The target was a transthyretin/hydroxyisourate hydrolase domain-containing protein from Streptomycetaceae.

Target sequence: MLNVIAEALESVHGRSAVGLNARLESLLDNEWVLLAERRTDEDGRIDEWGHAGGHRGLYRIVFDVDRYFAGLGLTPGYPEVTTTFRASEEGAGHRVTLTFSPHRYAAVLSPT

Starting antibody Fv, numbered sequentially along each chain: VH: EVTLKESGPALVKPTQTLTLTCTFSGFSISTSDLDAGWIRQPPGKALEWLANINSDDKKYYNPSLKNRLTISKDTSKNQVVLTMTNMDPVDTATYYCARVFHGIFDVWGQGTMVTVSS VL: DIQMTQSPSSLSASVGDRVTITCLASEDIYDALAWYQQKPGKAPKLLIYAARTRFSGVPSRFSGSGSGTDYTLTISSLQPEDFATYYCQQYYSYFFTFGGGTKVEIK

The predicted pose of the binder on its target:
Amino acid sequence: MLNVIAEALESVHGRSAVGLNARLESLLDNEWVLLAERRTDEDGRIDEWGHAGGHRGLYRIVFDVDRYFAGLGLTPGYPEVTTTFRASEEGAGHRVTLTFSPHRYAAVLSPT
Amino acid sequence: EVTLKESGPALVKPTQTLTLTCTFSGFSISTSDLDAGWIRQPPGKALEWLANINSDDKKYYNPSLKNRLTISKDTSKNQVVLTMTNMDPVDTATYYCARVFHGIFDVWGQGTMVTVSS
Amino acid sequence: DIQMTQSPSSLSASVGDRVTITCLASEDIYDALAWYQQKPGKAPKLLIYAARTRFSGVPSRFSGSGSGTDYTLTISSLQPEDFATYYCQQYYSYFFTFGGGTKVEIK
């Protein structure tokens, strides 16, 4: 089981970003392979990526910011946010927290 | 180039235990982040998943066969081993090993035909 | 267990035909669906993963579509080398399961 939590906070109104699309990918033979695609829930979180096998390796989460702001009638200054991390041990947890607005973002990777 | 080769007996008598070995070349099972698995195919029939062993040594078995299957690694020989007890003529099949990436079987061995008969 | 129902079990087609193969999952698998091609006497070969993403080196005439429980493999213009048996496989959860296969035969 992948142990990855993604969460997103929309900073204009200081609240959870609901319905933000994100994809989780991992590296195989120098190609990024899609593992799962999800949307943030009512708390701005993705807790479950629904995939067999949890491994060491290189992973990335790509948040689709364009799609999120298009639903609000806005065009952001960046189309997406990519956060790459290494899972180096079985069972290790990773949390990626995106704080963003139309023209600024910060992404924080932390152990869980 | 990653290649896998299955080895084991071509003929097994009913009730005997089958031991199959998958040897990896171009890839180290001890240092990789990838899994390994076994799939079988009776002649003229569909593929059936048997077992996986993950990079962290977790093991997963087909529930209809779980009491008969054991999967393990021999890292000193760069091999994955499948043991299947109490063989029966219905277990006659081609047995494949495969490299597994998050449940996807991306590299397969050539397969080894195992016949179970008196 | 997630059951995979594949249809048709076989079909006959000519070179140049458009071929469609369907795979139904017994519950949502969230695009964790792979397609394999197997030629007689050979091991299966991965074609499509994540429902619609072509694996490296796979010709563009192979495409995947669908979502939820319903998935489709399409071969847009069948070539002589495409006569084979095709299998879908879910990898959403253990225990992994394959469809029953679709044999594509020359007409």

All structures were computer models, and every effect on binding was predicted from those models rather than measured.

## VH S30->I

Replacing VH S30 in CDR-H1 with isoleucine was predicted to leave binding about the same. Neither the small polar serine nor the branched hydrophobic isoleucine made lasting contact with the target, so the change in chemistry probably had little to act on. The starting design remained the template.

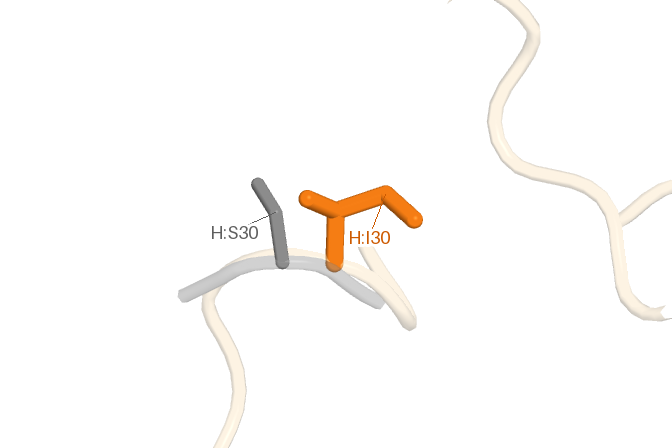
VH S30->I, with no target residue near enough to draw; close-ups show the old side chain in gray, the new one in orange and target residues in blue. Each close-up shows one of several predicted models, with close polar atoms joined by dashes; the text goes by what most predictions agree on, which may be fewer bonds.

## VH D33->G

The calculation was indifferent to VH D33->G, also in CDR-H1. The aspartate had rested against target R56 and G57 and formed a salt bridge with that arginine. Glycine instead made a backbone-to-backbone hydrogen bond with target R56, which VH S32 now touched as well. These gains may have offset the lost salt bridge and the loss of contacts elsewhere with target E90 and A52. The substitution was not kept.

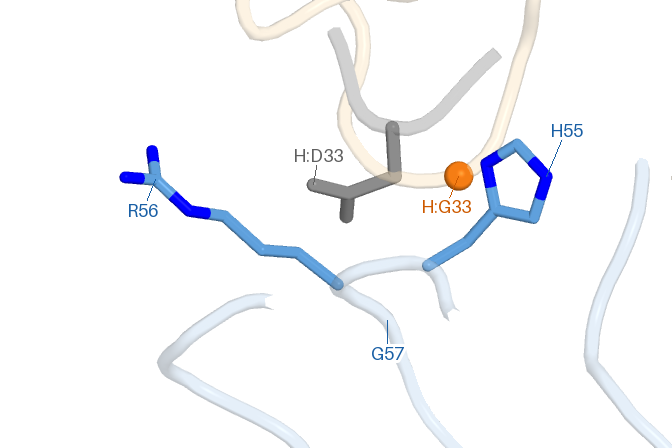
VH D33->G beside target H55, R56 and G57.

## VH D56->R

VH D56->R, a charge reversal in CDR-H2, was predicted to weaken binding. The aspartate had lain against target E90 despite their shared negative charge, whereas arginine only grazed it and formed no salt bridge. Backbone hydrogen bonds to target H55 and A52 appeared elsewhere, but VL A50 lost touch with target L34. The lost packing may have outweighed any relief from repulsion.

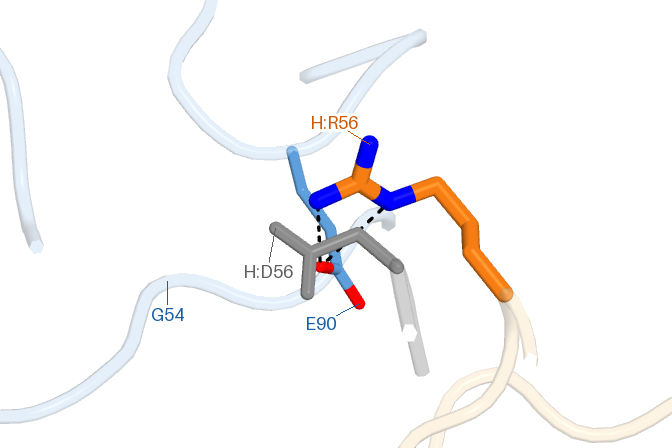
VH D56->R with target G54 and E90.

## VL Y30->S

In CDR-L1, VL Y30->S was expected neither to help nor to hurt. The tyrosine had leaned on target R38, which the shorter serine hardly reached, and the mutant gained a hydrogen bond between VH S55 and target E90. Either the ring contributed little or the new bond made up for it. The template was unchanged.

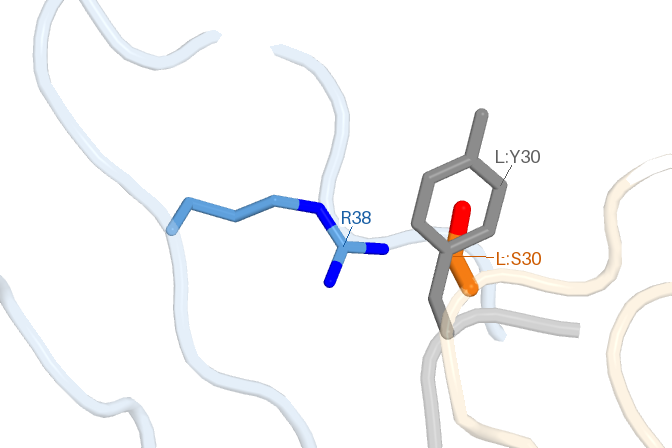
VL Y30->S next to target R38.

## VH F101->H

The calculation disfavored VH F101->H in CDR-H3. Phenylalanine had covered a largely hydrophobic patch of strand residues, target S26, L27, L28 and V33. Histidine stayed against target L28 and V33 and hydrogen-bonded to S26, but no longer lay against L27. This suggested that a nonpolar ring suited the patch better than a smaller polar one, even one that supplied a hydrogen bond.

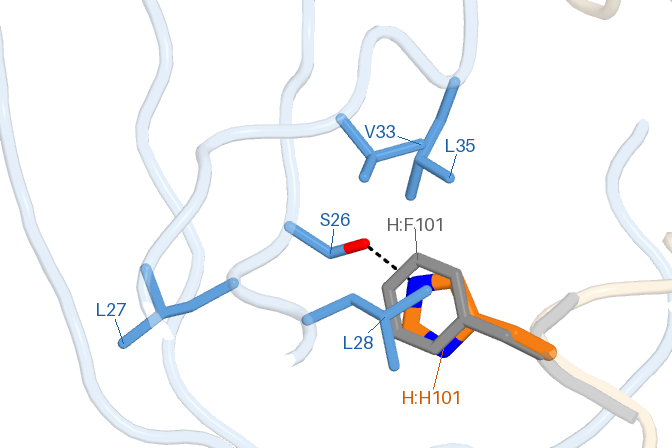
VH F101->H among target S26, L27, L28, V33 and L35.

## VH F101->P

At the same position, VH F101->P was predicted to weaken binding greatly. The mutant could not be placed reliably on the target, so its contacts were unknown. Proline lacks the broad aromatic face that had covered the target's strands, and it also restricts the backbone, which may have distorted CDR-H3.

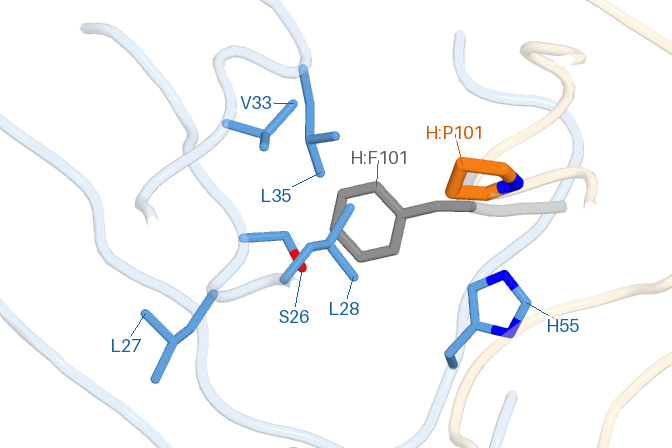
VH F101->P with target S26, L27, L28, V33, L35 and H55.

## VH F101->E

VH F101->E was strongly disfavored by the calculation, and no dependable model of the complex emerged. In the template's arrangement, glutamate would have put a negative charge against target L28 and V33, near the acidic target D29. The cost of burying that charge, added to the loss of the ring, was a likely explanation.

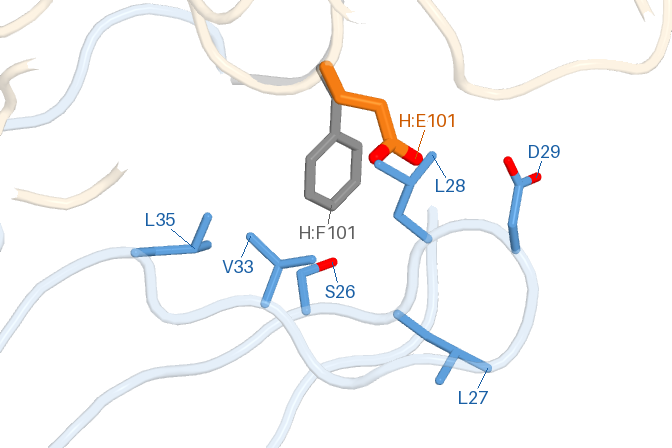
VH F101->E laid onto the template's pose, with target S26, L27, L28, D29, V33 and L35.

## VH D33->T

Predicted binding was essentially unaltered by VH D33->T in CDR-H1. Threonine stayed against target R56 but gave up the salt bridge and the contact with target G57, while VH F101 gained a contact with target L35. As with glycine, the charge at this position appeared dispensable. The starting design was still the template.

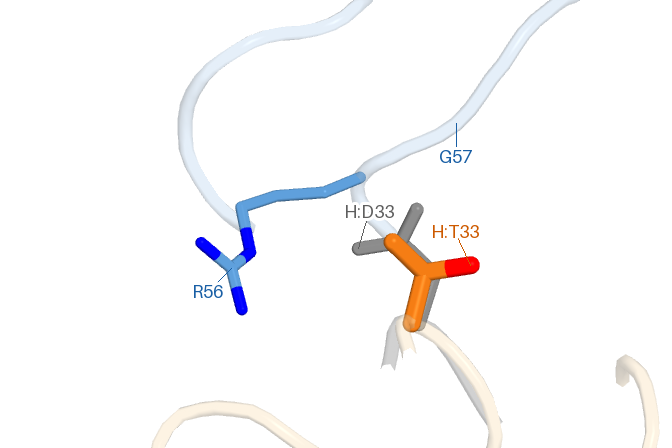
VH D33->T beside target R56 and G57.

## VL Y94->D

The CDR-L3 substitution VL Y94->D was neither favored nor disfavored. Tyrosine had rested on target A52, whereas aspartate merely brushed target H51. Elsewhere, VH F101 picked up target L35 and VH D35 lost its packing against target H55. The aromatic contact with this target loop seemed to matter little, and the substitution was not carried forward.

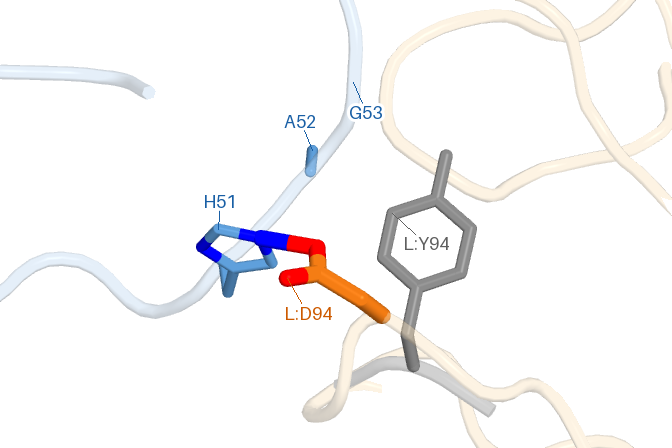
VL Y94->D near target H51, A52 and G53.

## VH R99->Y

VH R99->Y in CDR-H3 was expected to hurt binding severely. Arginine had formed a salt bridge with target D29, and the mutant yielded no trustworthy binding geometry. Tyrosine could not replace that charge pairing. Since the acidic VH D106 also lay near target D29, removing the arginine may have left two negative charges facing each other uncompensated.

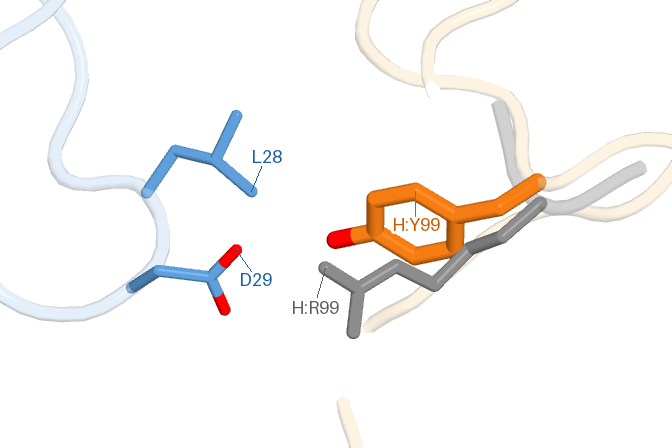
VH R99->Y with target L28 and D29.

## VH D33->N

VH D33->N in CDR-H1 was predicted to strengthen binding. In place of the aspartate's contacts with target R56 and G57, asparagine hydrogen-bonded to the backbone of target L27, and VH S32 settled against target R56. The amide can donate a hydrogen bond, which a charged aspartate cannot. That bond was the likeliest source of the gain: neither glycine nor threonine had made it, and the VH S32 contact had also appeared with glycine without a net benefit. This mutant became the template.

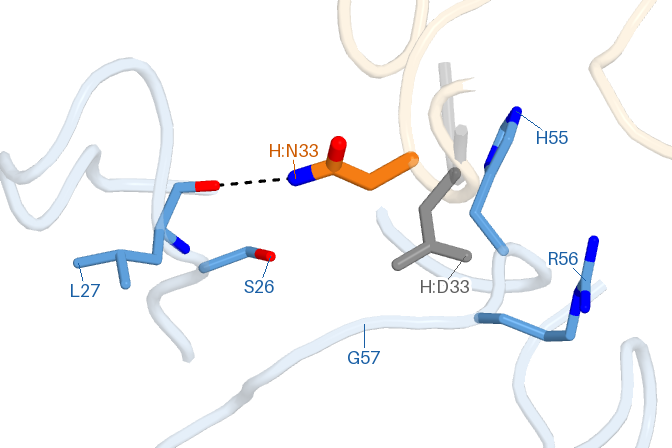
VH D33->N with target S26, L27, H55, R56 and G57.

## VL F96->S

Against the new template, VL F96->S in CDR-L3 was disfavored by the calculation. The phenylalanine had no persistent target contact in this template, and serine had none either. However, the mutant lost the template's hydrogen bond from VH N54 to target E90 and its salt bridge from VH D56 to target R56. Local contacts did not explain this; the ring may have supported the pairing of VH with VL.

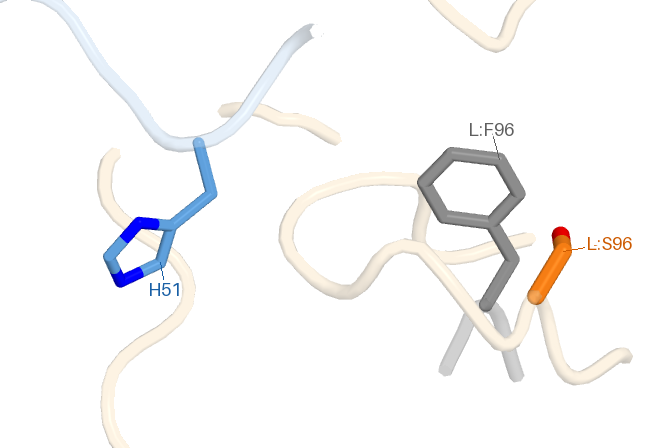
VL F96->S near target H51.

## VL F96->R

Weaker binding was also predicted for VL F96->R. Unlike the phenylalanine, arginine made glancing contact with target H51 and A52, and VL Y94 gained a hydrogen bond to the backbone of target M1. Yet the same CDR-H2 interactions with target E90 and R56 disappeared. The shared loss with a small residue and a long charged one pointed to an indirect, structural role for the phenylalanine.

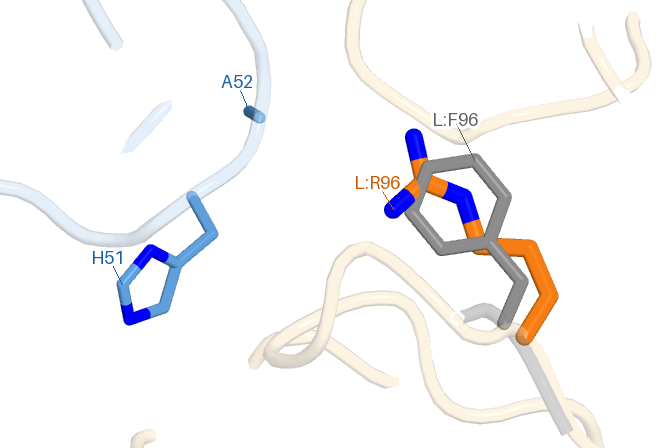
VL F96->R beside target H51 and A52.

## VH D35->K

The calculation heavily disfavored VH D35->K, a charge reversal in CDR-H1. Aspartate had sat against target H55 and hydrogen-bonded to it, while the lysine mutant could not be positioned with any certainty. Lysine is longer and, when charged, cannot accept a hydrogen bond, so it probably matched the histidine in neither size nor chemistry.

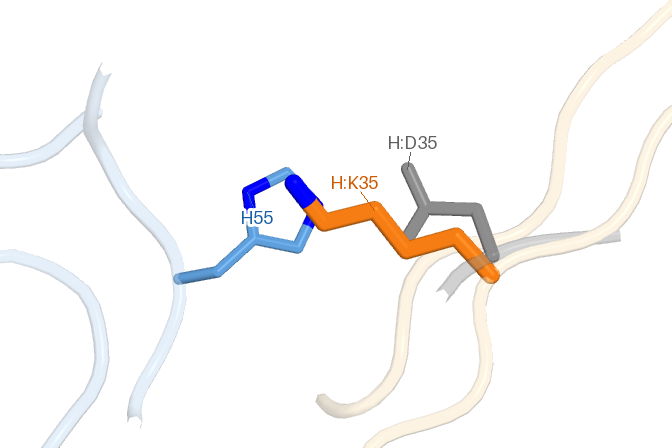
VH D35->K laid onto the template's pose, with target H55.

## VL Y91->L

VL Y91->L in CDR-L3 was expected to hurt binding. Tyrosine had only skimmed target H51 in the template, and leucine made equally faint contact with target A52, while VL Y30 gained a backbone hydrogen bond to target R38. These small shifts did not account for the result.

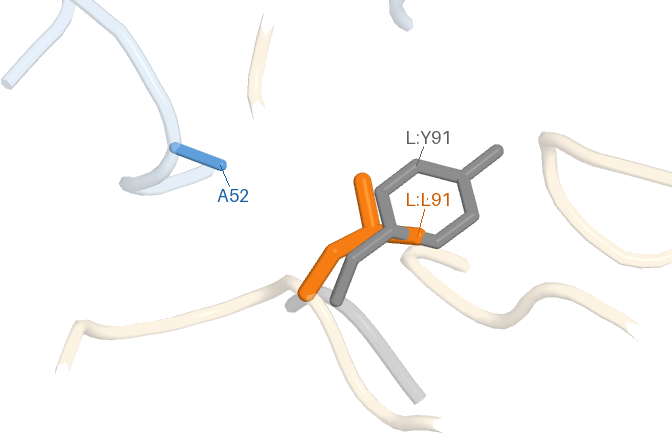
VL Y91->L next to target A52.

## VH R99->K

The conservative CDR-H3 substitution VH R99->K was predicted to weaken binding sharply. No reliable complex was obtained, so it was unclear whether lysine could take over the salt bridge with target D29. Together with the tyrosine mutant, this implied that positive charge alone was insufficient. Arginine's reach and its flat, multiply hydrogen-bonding guanidinium group probably mattered too.

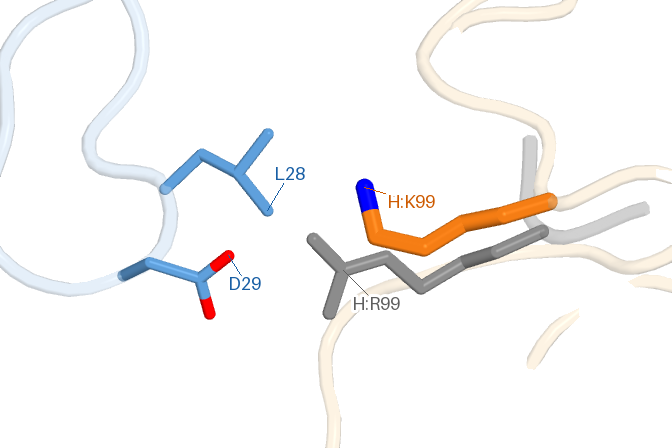
VH R99->K with target L28 and D29.

## VL Y30->M

The calculation favored VL Y30->M in CDR-L1. In the template, tyrosine had made only marginal contact with target R38. Methionine nestled against target R38, E48 and G50 and made a backbone hydrogen bond to R38. Its flexible chain may have followed this surface better than a rigid ring, while offering the reach that serine had lacked in the earlier template. The substitution was kept.

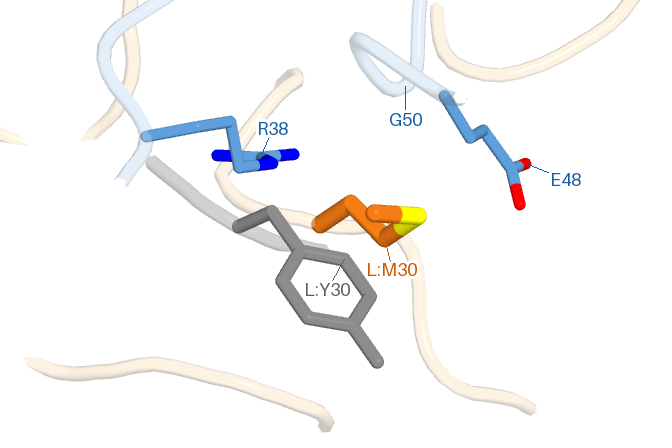
VL Y30->M among target R38, E48 and G50.

## The resulting design

The best design overall carried VH D33->N and VL Y30->M. It was predicted to bind more strongly than the starting Fv, and its interface was modelled with moderate confidence.

Final sequence: VH: EVTLKESGPALVKPTQTLTLTCTFSGFSISTSNLDAGWIRQPPGKALEWLANINSDDKKYYNPSLKNRLTISKDTSKNQVVLTMTNMDPVDTATYYCARVFHGIFDVWGQGTMVTVSS VL: DIQMTQSPSSLSASVGDRVTITCLASEDIMDALAWYQQKPGKAPKLLIYAARTRFSGVPSRFSGSGSGTDYTLTISSLQPEDFATYYCQQYYSYFFTFGGGTKVEIK

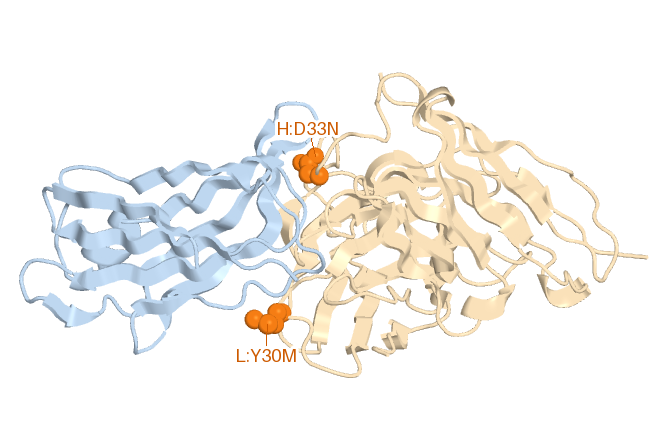
The whole final complex, with the target in pale blue, the binder in pale orange and the side chains from VH D33->N and VL Y30->M as orange spheres.

## What the predictions favored

Three positions appeared to carry the interface. The predictions favored a nonpolar aromatic ring at VH 101 over the strand patch around target L28 and V33, arginine at VH 99 opposite target D29, and aspartate over lysine at VH 35 beside target H55. VH H102 also lay against target L35, H51, H55 and Y59, but was never varied.

Around this core, the calculation preferred an amide at VH 33 that could reach the backbone of target L27, and a long, flexible, nonpolar side chain at VL 30 against target R38, E48 and G50. It also favored retaining the aromatics VL Y91 and F96 despite their limited direct contact, whereas VH S30 and VL Y94 each tolerated the one substitution tried.

The predictions argued against polar, charged or proline residues at VH 101, against replacing VH R99 even with lysine, and against reversing the charge at VH 35 or VH 56.